# Editing a minibinder against a CpXC domain protein

An isoleucine on a loop of the target, a CpXC domain-containing protein from Mycoplasmatota, offers its greasy side chain to two helices of a 63-residue minibinder at once. Around it lie a leucine and several polar residues. Nothing here is measured: structures are predicted, and each edit is judged by a computed interface score.

Target: MASKVTAKCIECGEEFKYYFGVIEELQPISLFLEAFKKDQKNYFDKKLFFEYLDNNLKDEKDYSSQNEEGKLKRCELIFAYINEFFSPDEIEMLKTNILLNFKIEIYPYVNIEEEKEKRKILNLPLLSLKLLGKDEYTRKYSTMAYTNFSDDQQFLTCPKDLKLSCKFVTEEQI

Starting binder: SEAEEAKKLLRKYKGEELARNFLINLYKMAYGDKEEGIKVVEEAEKSGKIDELIDKLADKALN

Each round edits the working design, the best binder so far, and is compared with it.

## Round 1: Glu17 to Leu

Glu17, on the binder's second helix, hydrogen-bonds to and rests against the target's Asn42, near the like-charged Asp45. Leucine scores below it. The variant has no reliable docked position, perhaps because removing the repulsion also costs the hydrogen bond.

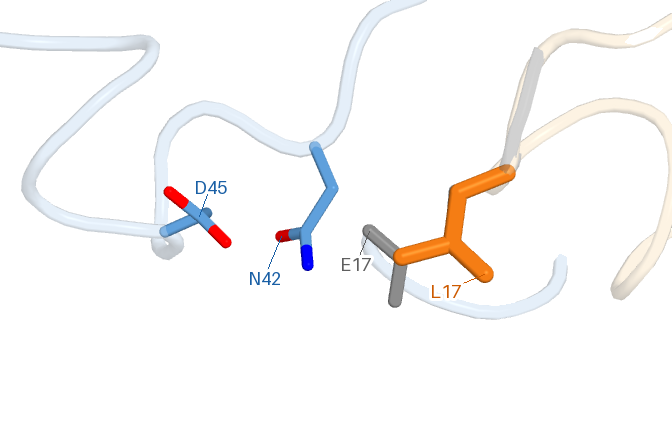
Glu17 (gray) to Leu (orange), overlaid on the earlier pose, with the target's Asn42 and Asp45 in blue. Only one of the repeated predictions is pictured each time, with dashes for its possible hydrogen bonds; the text goes by what most predictions agree on, which may be fewer bonds.

## Round 2: Leu18 to Phe

The neighboring Leu18 lies against the target's Phe36, Gln40 and Lys41. With phenylalanine, the design is predicted to bind worse. Its placement becomes uncertain, and the rigid ring may be too bulky here.

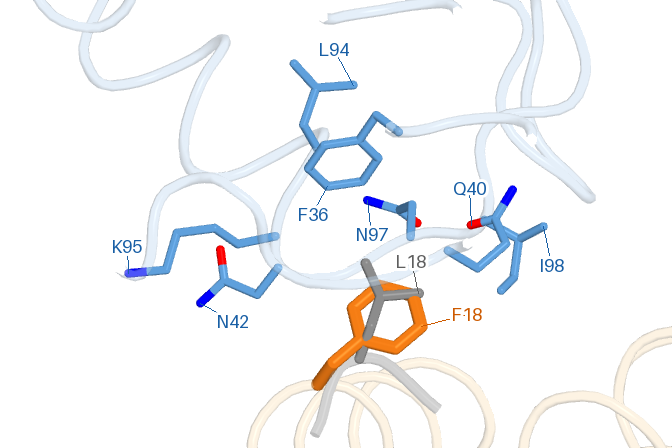
Leu18 to Phe, with target residues including Phe36, Gln40 and Ile98.

## Round 3: Glu17 to Ser

Serine replaces the glutamate that bonds to the target's Asn42. This edit is expected to reduce affinity. No dependable pose emerges; serine can hydrogen-bond, but may be too short to reach.

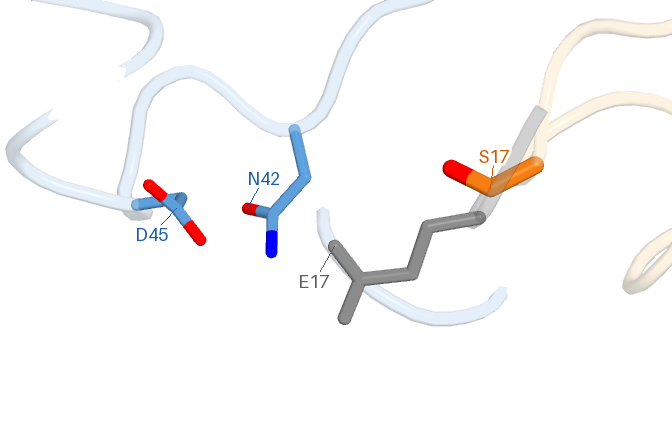
Glu17 to Ser, beside the target's Asn42 and Asp45.

## Round 4: Phe22 to Leu

Phe22, also on the second helix, presses against the target's loop residues Asn97, Ile98 and Leu132. Leucine comes out behind in the prediction. Without a trustworthy pose the cause is unclear, but staying hydrophobic is not sufficient.

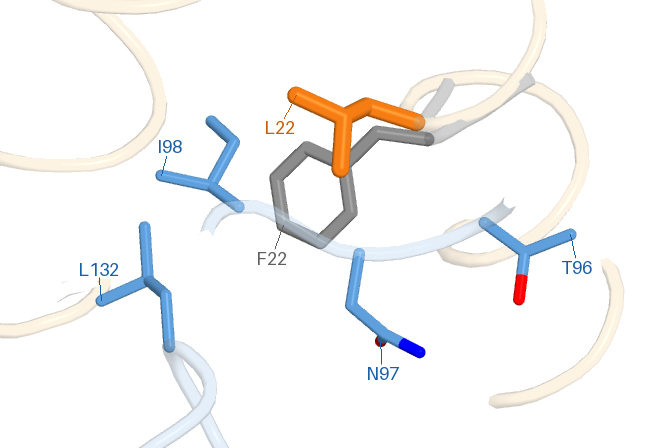
Phe22 to Leu, overlaid on the earlier pose, near the target's Asn97, Ile98 and Leu132.

## Round 5: Glu17 to Arg

Arginine reverses the charge of Glu17, which touches the target's Asn42 and sits near Asp45. The variant is inferior by the score, and its docking is uncertain. All three replacements suggest that glutamate helps hold this arrangement, so the starting binder remains the working design.

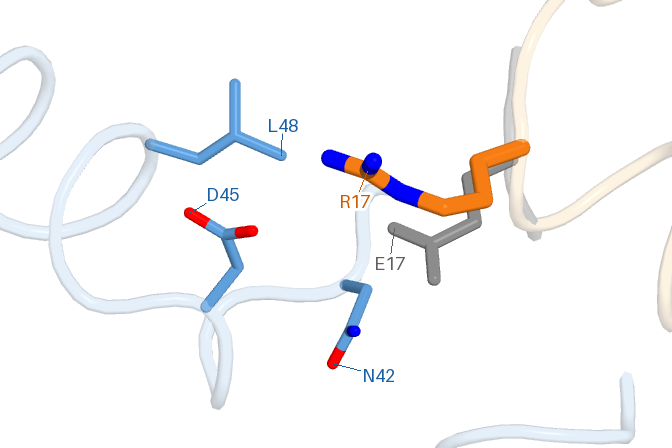
Glu17 to Arg, overlaid on the earlier pose, with the target's Asn42, Asp45 and Leu48.

## Round 6: Phe22 to Ser

A small hydroxyl-bearing residue replaces the ring lying on the target's Asn97, Ile98 and Leu132. It scores above the working design and is carried forward.

Ser22 hydrogen-bonds to the backbone of Ile98, which leucine's side chain cannot do, and touches Ile98 and Leu132. The interface also shifts. The binder's Ala6 and Leu10 now meet Leu132 while Glu2 stops packing there, and Leu18 reaches the target's Asn97. Glu17 loses both its bond to Asn42 and its proximity to Asp45. Removing the ring probably lets the helices settle against the loops.

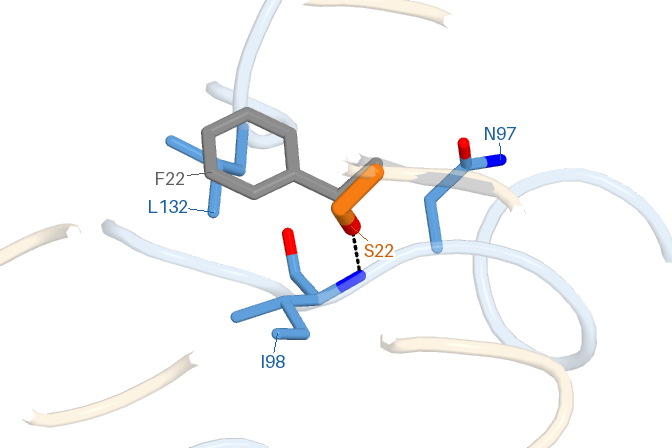
Phe22 to Ser, with the old binder overlaid on the new pose, beside the target's Asn97, Ile98 and Leu132.

## Round 7: Ser22 to Glu

Ser22 bonds to the target's Ile98 backbone and touches Leu132. Glutamate is predicted to bind much worse, with no credible pose. A longer, charged side chain probably cannot be accommodated between these hydrophobic residues.

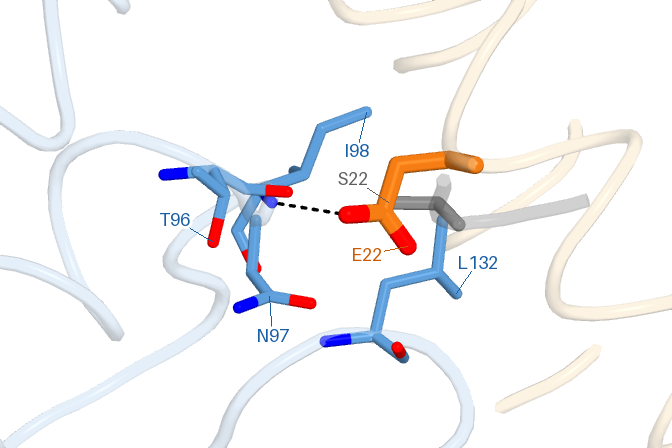
Ser22 to Glu, among the target's Thr96, Asn97, Ile98 and Leu132.

## Round 8: Asn25 to Gln

Asn25, a helical turn further along, hydrogen-bonds to the target's Asn97 and Leu132 backbone and lies against Gly133 and Lys134. Glutamine falls far behind in the prediction. The complex is no longer placed confidently, suggesting that one extra methylene pushes the amide too far.

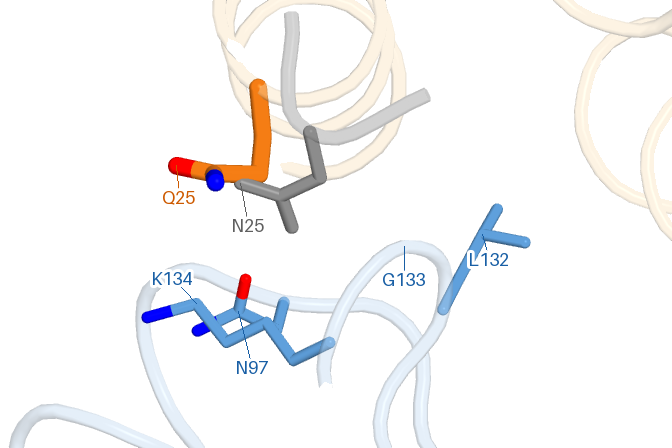
Asn25 to Gln, near the target's Asn97 and Leu132 to Lys134.

## Round 9: Asn21 to Lys

The binder's Asn21 hydrogen-bonds to the backbone of the target's Thr96. Lysine is expected to reduce affinity sharply. The pose is unreliable, and a long, flexible cation may be a poor substitute for a short amide facing backbone.

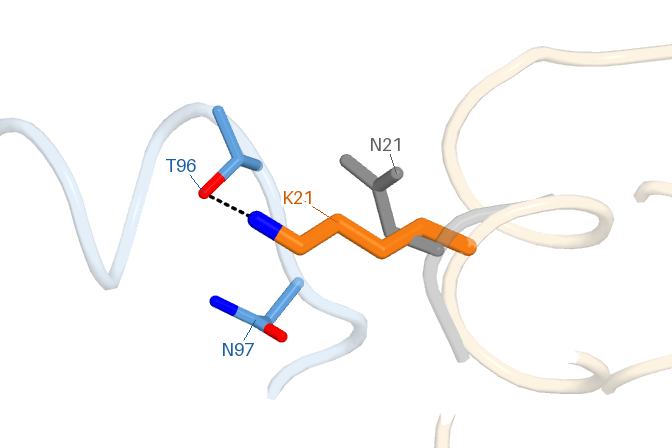
Asn21 to Lys, beside the target's Thr96 and Asn97.

## Round 10: Ala6 to Met

On the binder's first helix, the methyl of Ala6 touches the target's Leu132. Methionine scores far below it. No convincing complex forms in the model, perhaps for lack of room.

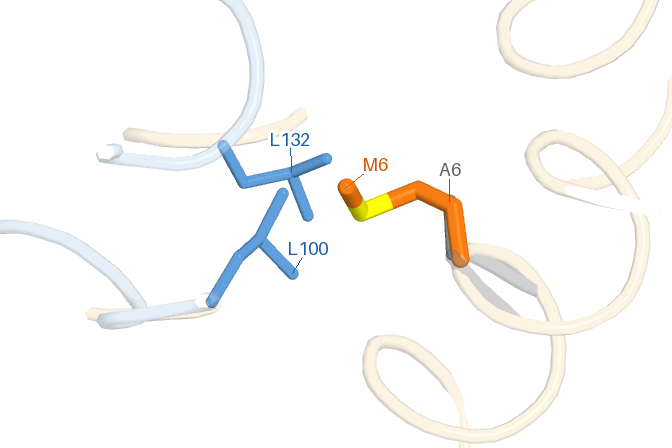
Ala6 to Met, overlaid on the earlier pose, with the target's Leu100 and Leu132.

## Round 11: Ala6 to Leu

Leucine puts a branched side chain where Ala6 meets the target's Leu132. It is markedly inferior by the score, again without a settled pose. Both larger hydrophobes point toward a tight fit, and alanine stays.

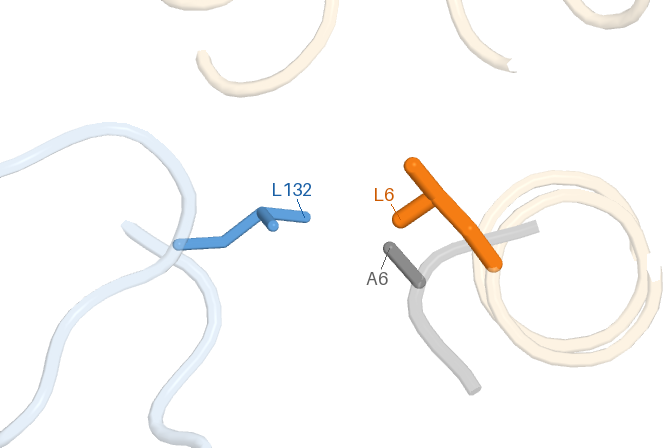
Ala6 to Leu, next to the target's Leu132.

## Round 12: Leu18 to Val

In the working design, Leu18 contacts the target's Gln40, Asn97 and Ile98. Valine is expected to enhance affinity, so it joins Ser22 in the working design. It leaves Gln40 and nestles against Thr96, Asn97 and Ile98. Given the earlier phenylalanine result, a compact hydrophobe seems to suit this surface.

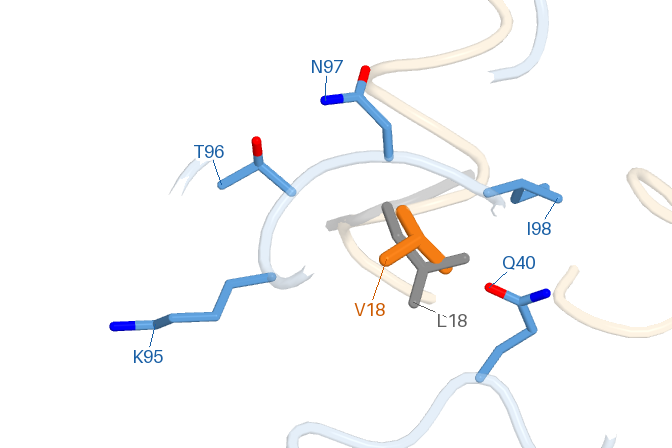
Leu18 to Val, with the target's Gln40 and Lys95 to Ile98.

## Round 13: Leu9 to Phe

Leu9, on the first helix, rests on the target's Ile98. The phenylalanine variant is predicted to bind far worse. Its ring keeps Ile98 and adds the target's strand residue Leu100, but the binder's Ser22 loses its backbone hydrogen bond. The added bulk may pry the partners apart.

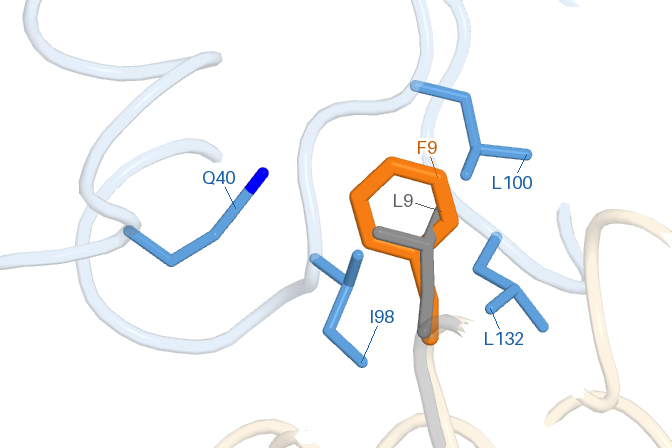
Leu9 to Phe, with the target's Gln40, Ile98, Leu100 and Leu132.

## Round 14: Asn25 to Glu

Glutamate replaces the amide that bridges the target's Asn97 and Leu132 backbone. The result scores far below the working design. Glu25 still touches Gly133 and Lys134 but makes neither hydrogen bond, probably because it is longer and its carboxylate cannot donate one.

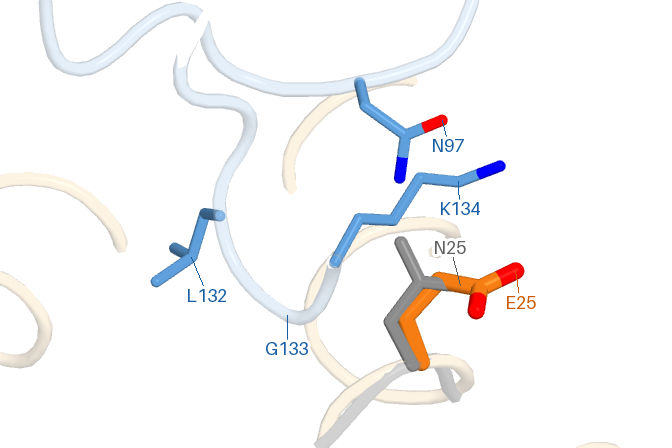
Asn25 to Glu, near the target's Asn97 and Leu132 to Lys134.

## Round 15: Asn25 to Val

Valine puts a compact hydrophobe in place of Asn25, with its two hydrogen bonds to the target. It comes out far behind, and the prediction finds no secure pose. This position seems to need a polar group.

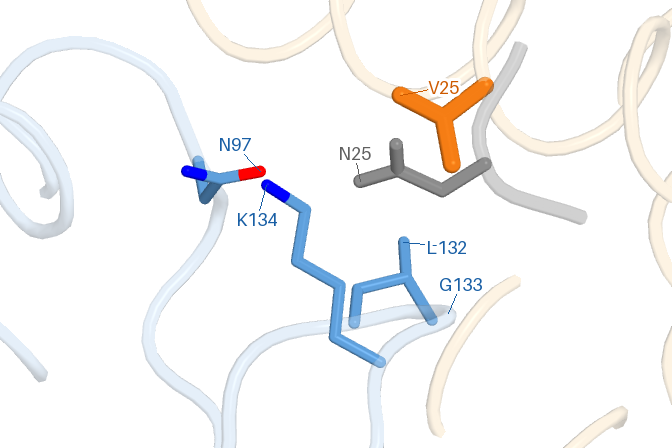
Asn25 to Val, with the target's Asn97 and Leu132 to Lys134.

## Round 16: Val18 to Gln

Val18 sits against the target's Thr96, Asn97 and Ile98. Glutamine is inferior by the score. It keeps those neighbors and adds a hydrogen bond to the target's Gln40 backbone, so the contacts alone do not explain the drop. Burying a flexible amide may cost more than the bond returns.

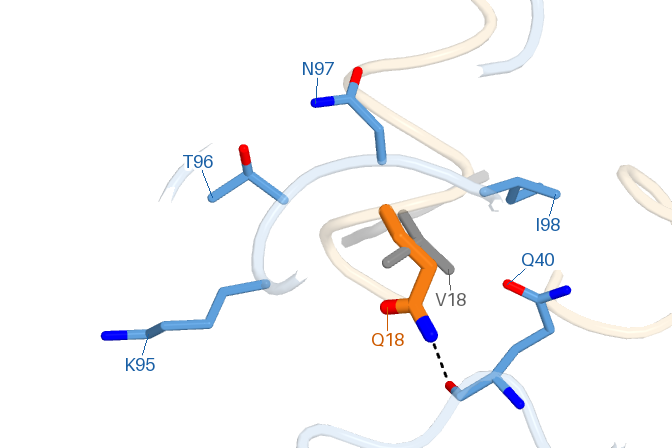
Val18 to Gln, with the target's Gln40 and Lys95 to Ile98.

## Round 17: Asn25 to Ser

Serine shortens the side chain that bonds to the target's Asn97 and Leu132 and touches Gly133 and Lys134. The variant is predicted to bind much better and becomes the working design.

Ser25 keeps the Asn97 bond and the Gly133 contact, giving up the other two, while the binder's Asn21 now also packs against the target's Thr96. A small polar residue plausibly allows a closer fit while satisfying Asn97, a combination that glutamine, glutamate and valine do not offer.

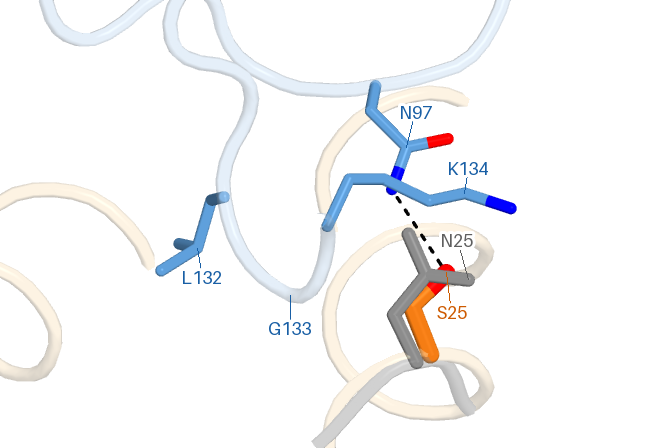
Asn25 to Ser, beside the target's Asn97 and Leu132 to Lys134.

## Round 18: Tyr13 to Lys

The binder's Tyr13 hydrogen-bonds to the backbone of the target's Lys38 and lies across Asp39 and Gln40. Lysine is expected to reduce affinity greatly.

Lys13 engages only Gln40, touching it and bonding to its backbone, and the binder's Leu9 also meets Gln40. Both new serines lose their hydrogen bonds, and Asn21 no longer packs on the target's Thr96. The ring apparently helps position the whole binder.

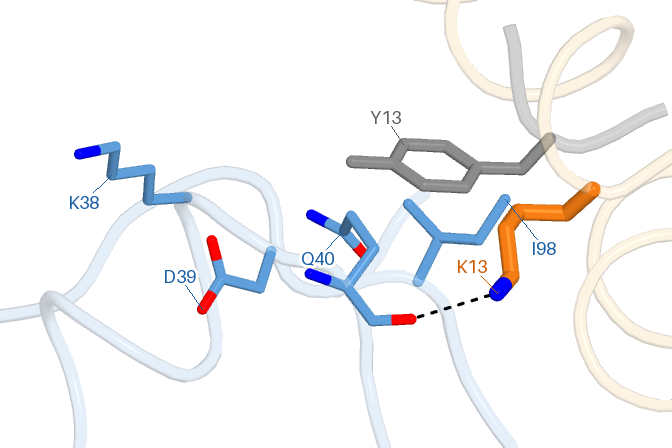
Tyr13 to Lys, with the target's Lys38, Asp39, Gln40 and Ile98.

## Round 19: Leu26 to Val

Leu26, on the second helix, contacts the target's Leu132 and Gly133. Valine scores about level with it and is not adopted. Val26 only grazes those residues, while the binder's Ser22 gains packing on the target's Ile98, so the changes may offset each other.

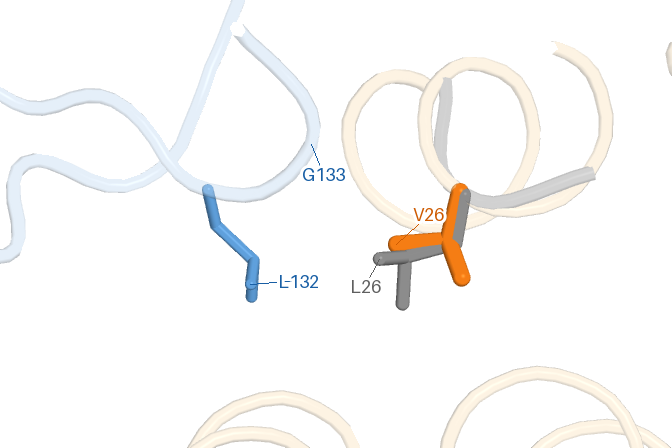
Leu26 to Val, beside the target's Leu132 and Gly133.

## The resulting design

The best design carries three edits: Phe22 to Ser, Leu18 to Val and Asn25 to Ser. It scores far above the starting binder, and its interface is predicted with confidence.

Final binder: SEAEEAKKLLRKYKGEEVARNSLISLYKMAYGDKEEGIKVVEEAEKSGKIDELIDKLADKALN

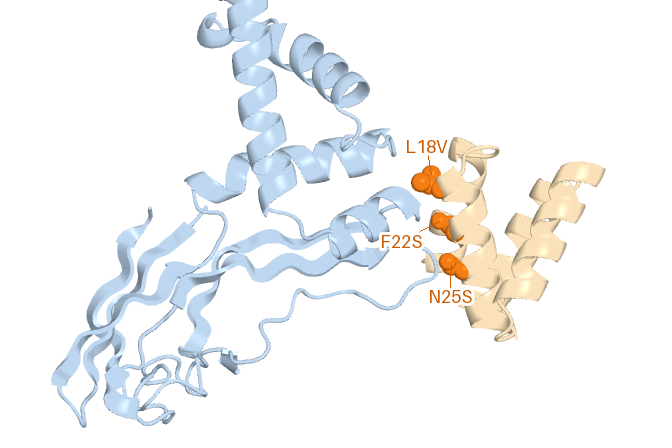
The final complex, with the target pale blue, the binder pale orange and the changed side chains as orange spheres.

## What this target wants

The predictions favor short side chains where the second helix meets the target's Thr96 to Ile98 stretch and its Leu132 loop. Binder position 18 prefers compact, hydrophobic valine. Asn21 and Ser22 bond to the backbones of the target's Thr96 and Ile98, and Ser25 bonds to its Asn97.

Hydrophobic contacts surround these bonds. The binder's Leu9 covers the target's Ile98, while Ala6, Leu10 and Leu26 gather around Leu132, with valine tolerated at 26. The binder's Met29 lies against Gly133 and Lys134, though neither it nor Leu10 is tested. Tyr13 appears to anchor the binder on the target's Lys38 to Gln40.

The predictions disfavor extra bulk at binder positions 6, 9 and 18, lysine at 13, long or charged side chains at 21, 22 and 25, and the hydrophobes tried at 22 and 25. An added contact is no guarantee of a better score: this site appears to reward a close fit that preserves its hydrogen bonds to Thr96, Asn97 and Ile98.